# Tuning an antibody against a transposase family protein

The target, from a Hyphomicrobiales transposase family protein: MDPLYDAVPGKPYYAISFRDVPETYILGGRCLICAHVGPVDRHRIERRWGAGEQLRYVGRHLRCLSCGNRVRNHFTIVGCYLNALIFPAAP

The starting antibody Fv: VH: QVQLVQSGAEVKKPGSSVKVSCKASGYISTYAQISWVRQAPGQGLEWMGRIITLSDKINYAQKFQGRVTITADKSTSTAYMELSSLRSEDTAVYYCAREDYGYWWDIPDEYWGQGTTVTVSS VL: QSVLTQPPSASGTPGQRVTISCSGSSSNIGEDFVNWYQQLPGTAPKLLIYDDNFRARGVPDRFSGSKSGTSASLAISGLQSEDEADYYCAAWDISLGAEVFGGGIKLTVL

Backbone model:
């Protein structure tokens, strides 16, 4: 299943907003056609669309920079920053 | 701000080739799509092809397949379009258009070159 | 012939609302987003509307785009004399693997 569901437990994809995705995760896109996965410029997207906007609506505007596909691309998680930001002082 | 500057006007004989350059300058992103569009005198826009710089993926319009070659030099931020076996009906203004991306595209920053006039006459 | 169909011309008077049409197919407008371009005489085309209905940077809000099925429309409200230009619709065609343009509409402001 899409790792986005693991990052935002308890919400189906169609209900997830940008605000729901912890900033410790690296938001990206996944191509329906060629399976290319890569990061998005999350801050630019949030400035344009608002942090309260749903991923499914904005995902319609993604374009795969590997094959150029614009149809049914969607957001996913492509990485995670250091866990120290989630658990400061955790040994 | 990005500027696209194309090479100068050319006069060509039928059967020859032309290579038009399109150099991007200013604050440019690492990733882009560069498209070539031509316009014959008094006519509409005609898409010729595009290159995606991340993957080097190229698409050509079927009409130009076999006659057009699109390339990009990422180190100089310059794209090229070469059209071979020129005919009088290839007389047109040739434009490059650049869409700049950070990573995955979400908002187009689209820029157009000034156009390059190519005249094919004997 | 253009893959996307536009009427060759349209006209309006200052202050009027005009609508410019573009007709395509399930392999282009029906599956992918429509862009609109404005071309003033002697200049390069300029992106006006992207992804069906989003205005490009610097475009006044009197320009709007819409799509229904395999047809798209550009609306210009509060028509001004500087809106006199050629207007093109464009979309990616998944069957052709290519961008396709309409033939262009010459808008005259009377």
């Amino acid at each position: 299943m899409d790792p986005l569901y693991d990052a935002v437990p308890g919400k189906p994809y169609y209900a997830i907003s940008f605000r729901d995705v912890p900033e410790t995760y690296i938001l990206g896109g996944r191509c329906l056609i060629c399976a290319h996965v890569g990061p998005v410029d999350r801050h630019r997207i949030e400035r344009r669309w608002g942090a309260g906007e749903q991923l499914r609506y904005v995902g319609r505007h993604l374009r795969c920079l590997s094959c150029g596909n614009r149809v049914r691309n969607h957001f996913t998680i492509v990485g995670c920053y250091l866990n120290a930001l989630i658990f400061p002082a955790a040994p | 701000q990005v500027q696209l500057v194309q090479s100068g006007a050319e006069v060509k004989k039928p059967g020859s080739s032309v290579k038009v350059s399109c150099k991007a300058s200013g604050y440019i992103s690492t990733y882009a799509q560069i498209s070539w569009v031509r316009q014959a005198p008094g006519q509409g826009l005609e898409w010729m092809g595009r290159i995606i710089t991340l993957s080097d993926k190229i698409n050509y319009a079927q009409k130009f397949q076999g006659r057009v070659t699109i390339t990009a030099d990422k180190s100089t931020s310059t794209a090229y379009m070469e059209l071979s076996s020129l005919r009088s009906e290839d007389t047109a203004v040739y434009y490059c258009a650049r869409e700049d991306y950070g990573y995955w595209w979400d908002i187009p920053d689209e820029y157009w070159g000034q156009g390059t006039t190519v005249t094919v006459s004997s | 012939q253009s893959v996307l169909t536009q009427p060759p011309s349209a006209s309006g008077t200052p202050g009027q609302r005009v609508t410019i049409s573009c007709s395509g197919s399930s392999s282009n407008i029906g599956e992918d987003f429509v862009n609109w371009y404005q071309q003033l005489p002697g200049t390069a085309p300029k992106l006006l509307i992207y992804d069906d209905n989003f205005r490009a940077r610097g475009v006044p809000d009197r320009f709007s785009g819409s799509k229904s099925g395999t047809s798209a429309s550009l609306a210009i409200s509060g028509l001004q004399s500087e809106d006199e230009a050629d207007y093109y619709c464009a979309a990616w065609d998944i069957s052709l693997g290519a961008e396709v343009f309409g033939g262009g509409i010459k808008l005259t402001v009377l």

The site is rich in arginine. The heavy chain covers the target's Leu62–Cys67 loop and His36–Val40 stretch and reaches helical Arg44 and Arg48, while the light chain meets Trp49, His61 and Arg70.

Antibody residues carry H: (heavy) or L: (light) and are numbered sequentially along each chain; unprefixed residues are the target's. All structures and binding effects here, however plausible, are computed rather than measured.

## 1. L:D32T

Is L:D32T a downgrade from the starting design? No, it is predicted to be a lateral move. In CDR-L1, L:Asp32 forms a salt bridge with Arg70, whereas threonine rests against Val71. The bridge seems dispensable, but the swap is not kept.

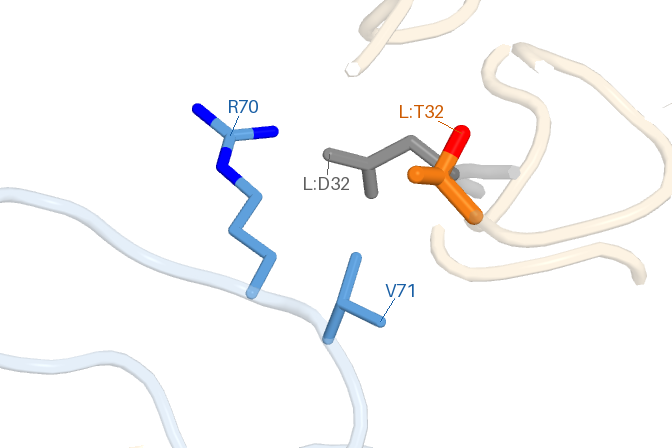
L:D32T beside Arg70 and Val71, with the old side chain gray, the new one orange and target residues blue. Only one of the repeated predictions is pictured each time, with dashes for its possible hydrogen bonds; the text counts only contacts that most of the models share.

## 2. L:D51Y

Does L:D51Y hurt binding? Yes, predicted binding suffers. L:Asp51 in CDR-L2 hydrogen-bonds to His61. The tyrosine variant cannot be placed reliably, so the cause is uncertain. Aspartate stays.

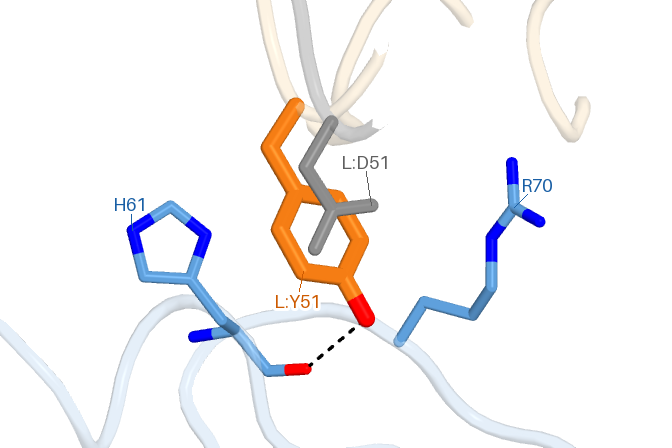
L:D51Y with His61 and Arg70.

## 3. H:Y31R and H:Q33F

Suppose someone swaps in H:Y31R and H:Q33F: is that an upgrade? Yes, a large predicted upgrade, making this the best design so far. In CDR-H1, H:Arg31 lies against Leu65 as the tyrosine did. H:Phe33 trades glutamine's hydrogen bond to Arg63 for packing against Arg63, Leu65 and Gly68.

The antibody also shifts: H:Trp104 gains a backbone hydrogen bond with Arg63, while H:Glu99 loses its salt bridge to that residue. A ring may suit this loop better than an amide, but this step cannot separate the swaps.

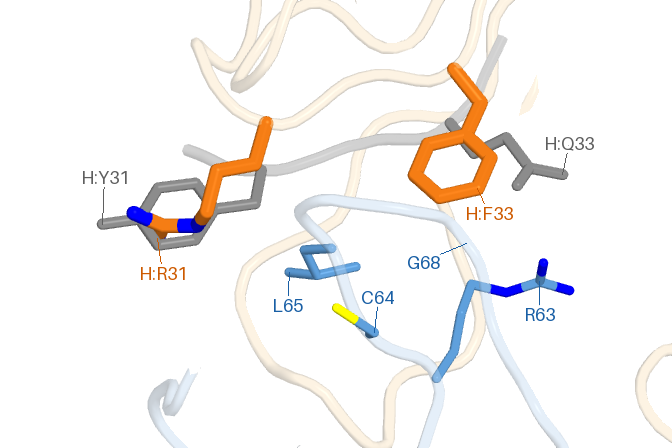
H:Y31R and H:Q33F with Arg63, Cys64, Leu65 and Gly68.

## 4. H:Y103R and H:W104Y

What happens to binding with H:Y103R and H:W104Y? It is predicted to fall sharply. In CDR-H3, H:Tyr103 covers Pro39–Asp41, and H:Trp104 nestles among Gly29–Cys31, His36–Pro39 and Leu62–Leu65. Afterwards, arginine only grazes Pro39, and the new tyrosine reaches just Pro39–Asp41. Losing tryptophan's broad fit is a likely cost, though either swap could contribute. Both are dropped.

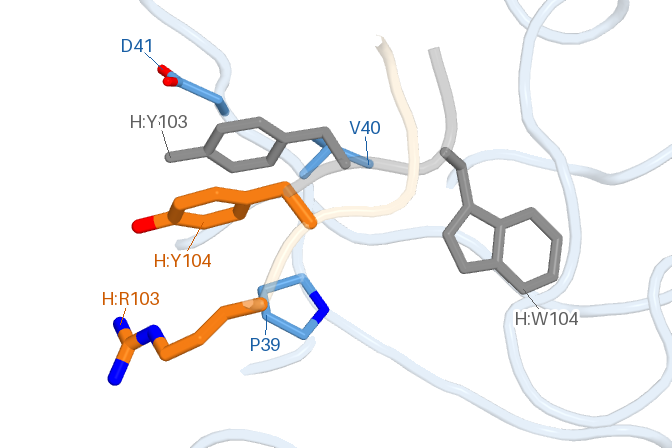
H:Y103R and H:W104Y with Pro39, Val40 and Asp41, the old binder overlaid on the new pose.

## 5. H:I107E

Should H:I107E count as a downgrade from the best design so far? No, it is a predicted upgrade and is kept. Neither residue at this CDR-H3 position holds a steady target contact. Elsewhere, L:Asp51 gains a salt bridge with Arg63, and H:Arg50 no longer sits near that like charge. The benefit may be indirect and electrostatic.

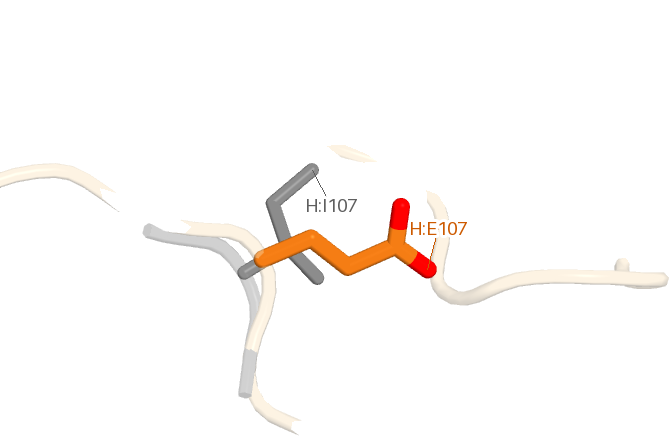
H:I107E, with no target residue close enough to draw.

## 6. H:Y101D

Before H:Y101D goes on the order sheet, does it hurt binding? Yes, predicted binding suffers badly. H:Tyr101 in CDR-H3 hydrogen-bonds to Arg63 and lies against both it and Leu65. Aspartate makes a salt bridge with Arg63 but packs only against Leu65. Charge pairing apparently cannot replace the ring and hydroxyl, so tyrosine stays.

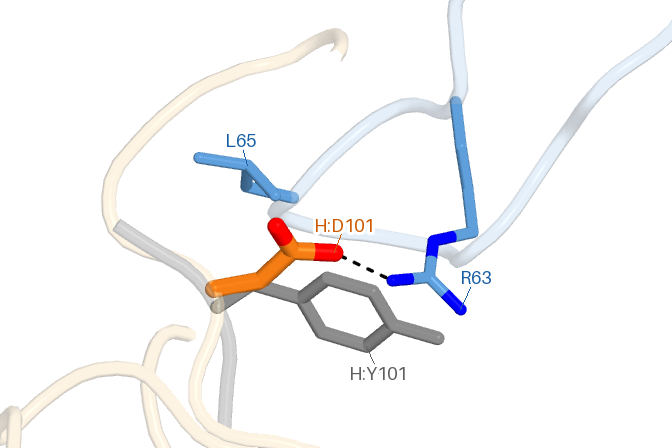
H:Y101D with Arg63 and Leu65.

## 7. H:I52V

Would swapping in H:I52V be an upgrade? No, a predicted downgrade. H:Ile52 in CDR-H2 touches Ser66 and Cys67, while valine, one carbon smaller, keeps only Ser66. Reach seems to matter, and isoleucine remains.

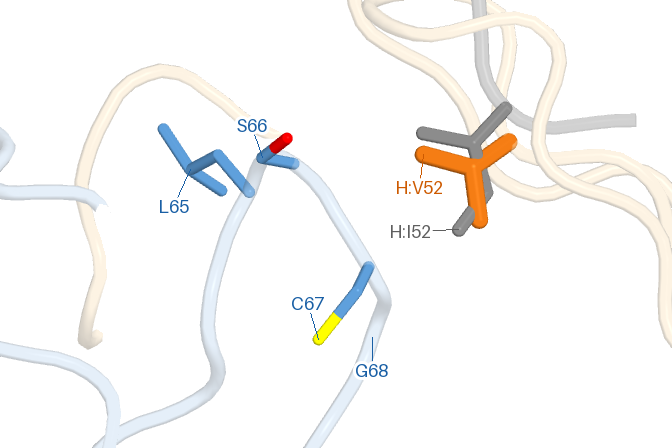
H:I52V with the Leu65–Gly68 stretch.

## 8. H:G102K

What does H:G102K do to binding? Predicted binding goes up, and the swap is carried forward. Glycine and lysine alike only brush Pro39 and Leu65 from CDR-H3, so the contacts do not explain the gain.

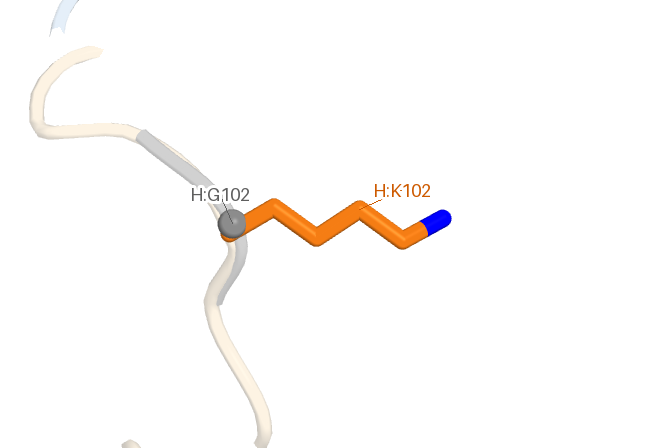
H:G102K, with no target residue near enough to show.

## 9. H:I52N

Is the H:I52N variant a downgrade? Yes, according to the prediction. Asparagine gives up isoleucine's packing against Ser66 and scarcely meets Cys67, and nearby H:Ser55 loses its hydrogen bond to the Ser66 backbone. Together with valine, this suggests a need for both nonpolar character and length. Isoleucine stays.

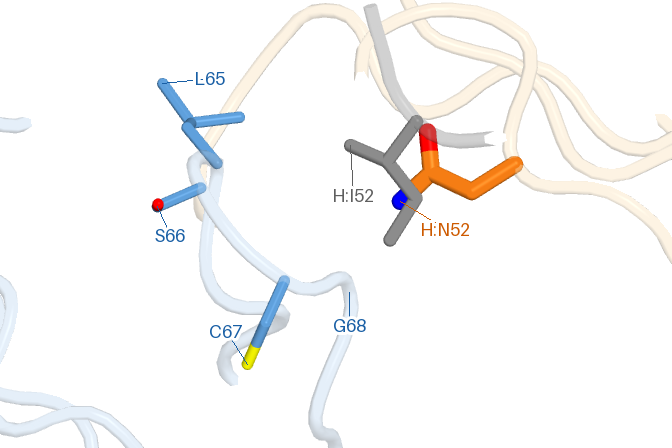
H:I52N with the Leu65–Gly68 stretch.

## 10. H:F33N

Would ordering H:F33N cost any binding? Yes, the predicted loss is large. The ring's packing against Arg63, Leu65 and Gly68 shrinks to a glancing touch on Arg63. This single swap supports a role for H:Phe33 itself, probably in covering the loop, and phenylalanine is retained.

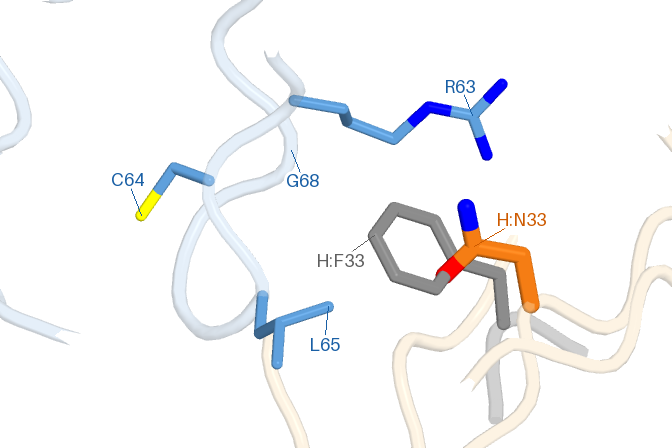
H:F33N with Arg63, Cys64, Leu65 and Gly68.

## 11. L:D32Q

Suppose L:D32Q goes in: is that an upgrade? No, the prediction is more of a wash. L:Asp32 now rests against Arg70, while glutamine just skims Val71. As with threonine, the position looks tolerant. The swap is left out.

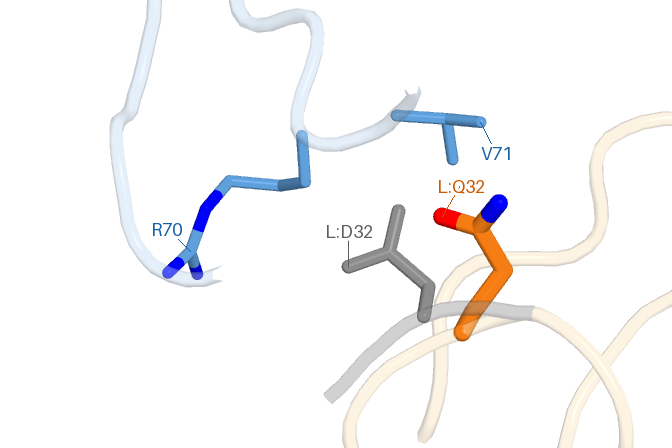
L:D32Q with Arg70 and Val71.

## 12. H:W105E

What happens to binding in the H:W105E variant? It is expected to stay put. H:Trp105 in CDR-H3 lies against helical Arg44, Ile45, Arg48, Trp49 and His61. Glutamate instead meets Val40 and Ile45 and hydrogen-bonds to the Asp41 backbone, while the light chain gains hydrogen bonds to Arg48 and His61. These may offset the lost packing. The best design so far stands.

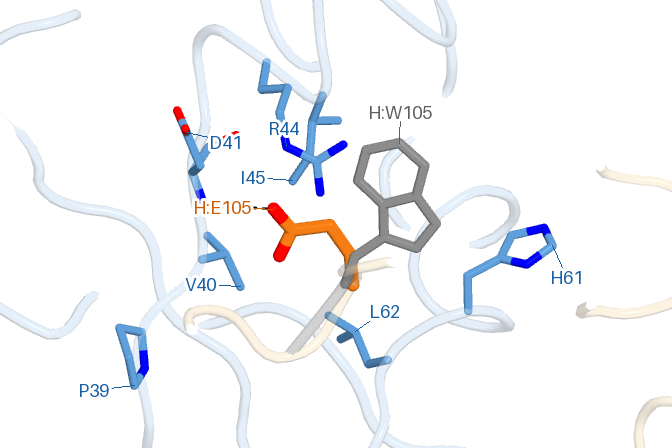
H:W105E with Pro39–Asp41, Arg44, Ile45, His61 and Leu62.

## 13. H:Y103N

Should we consider H:Y103N a downgrade? Yes, a predicted one. Asparagine keeps the contact with Asp41 but loses Pro39 and Val40, nonpolar residues that plausibly favor a ring. Tyrosine stays.

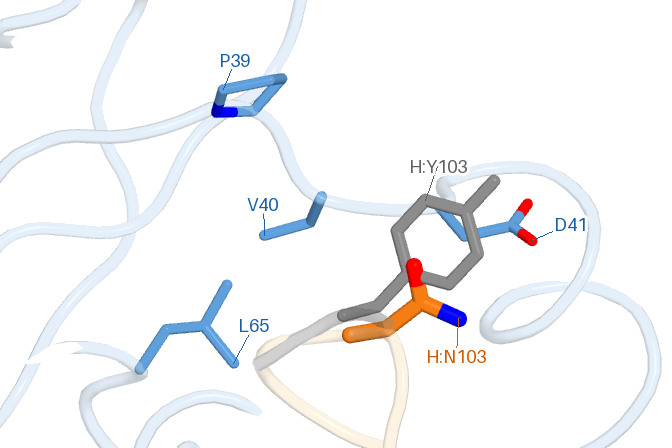
H:Y103N with Pro39–Asp41 and Leu65.

## 14. H:Y103W

Does H:Y103W hurt binding? Yes, modelled binding weakens, and the swap is dropped. Tryptophan covers Pro39–Asp41 just as tyrosine does, so the contacts leave the loss unexplained. Being aromatic is apparently not enough.

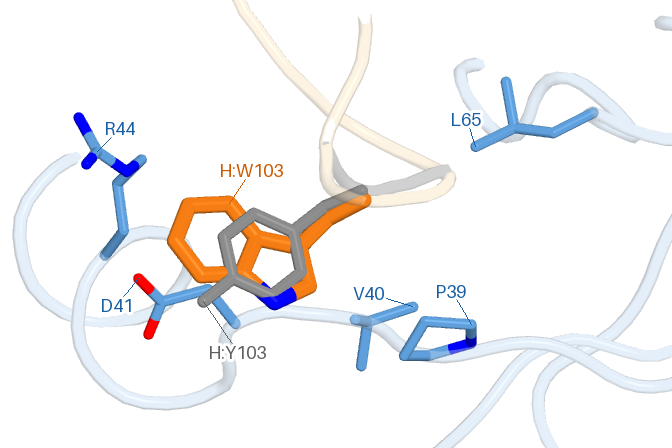
H:Y103W with Pro39–Asp41, Arg44 and Leu65.

## 15. H:Y101F and L:F54K

Would H:Y101F with L:F54K be an upgrade? No, a large predicted downgrade. Lacking the hydroxyl, H:Phe101 keeps Leu65 but loses both the hydrogen bond and the packing with Arg63. In CDR-L2, L:Phe54 lies against Arg48 and Trp49; lysine loses Trp49 and puts a positive charge beside Arg48. Either swap could be responsible, and neither is kept.

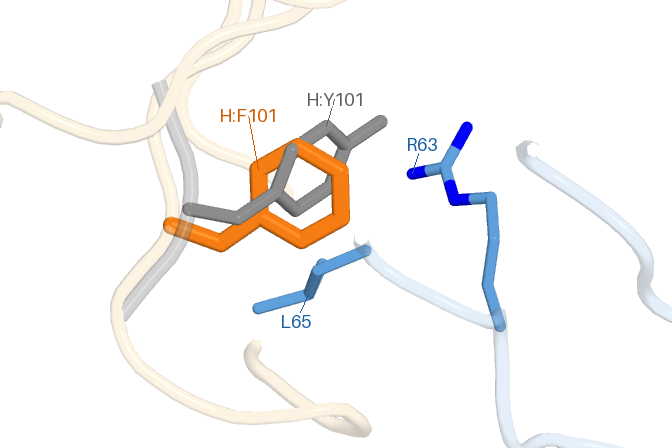
H:Y101F with Arg63 and Leu65.

## What this target wants

The best design overall carries H:Y31R, H:Q33F, H:G102K and H:I107E. Its interface is confidently modelled, and it is predicted to bind far better than the start.

Its sequence: VH: QVQLVQSGAEVKKPGSSVKVSCKASGYISTRAFISWVRQAPGQGLEWMGRIITLSDKINYAQKFQGRVTITADKSTSTAYMELSSLRSEDTAVYYCAREDYKYWWDEPDEYWGQGTTVTVSS VL: QSVLTQPPSASGTPGQRVTISCSGSSSNIGEDFVNWYQQLPGTAPKLLIYDDNFRARGVPDRFSGSKSGTSASLAISGLQSEDEADYYCAAWDISLGAEVFGGGIKLTVL

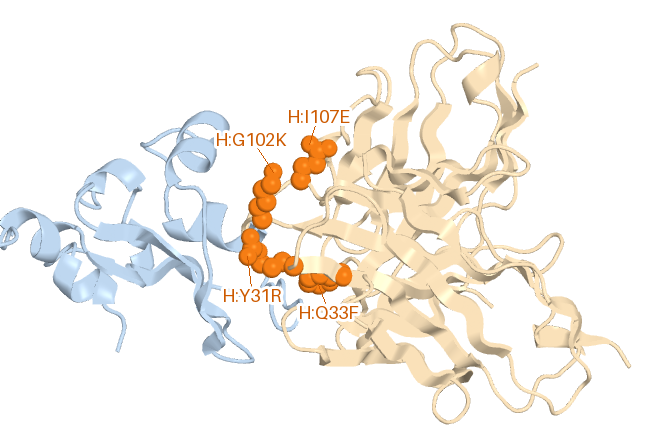
The final complex, with the target pale blue, the antibody pale orange and side chains that differ from the start as orange spheres.

The predictions favor aromatic packing on the loop around Arg63 and Leu65: phenylalanine at H:33 and a hydrogen-bonding tyrosine at H:101, with isoleucine at H:52 reaching Ser66 and Cys67. Over Pro39–Asp41, they prefer tyrosine at H:103 to either asparagine or tryptophan. The broadly packed H:Trp104 and the ring of L:Phe54 look worth keeping, though neither is changed alone. Aspartate is preferred to tyrosine at L:51, where it ends up pairing with Arg63 and Arg70.

H:Lys102 and H:Glu107 improve predicted binding with little direct contact, while L:32 and H:105 tolerate the swaps tried.

The predictions disfavor small polar replacements at H:33, H:52, H:101 and H:103, and trading packing for salt bridges. Despite the site's many arginines, the bridge from H:Glu99 to Arg63 returns only in variants predicted to bind worse.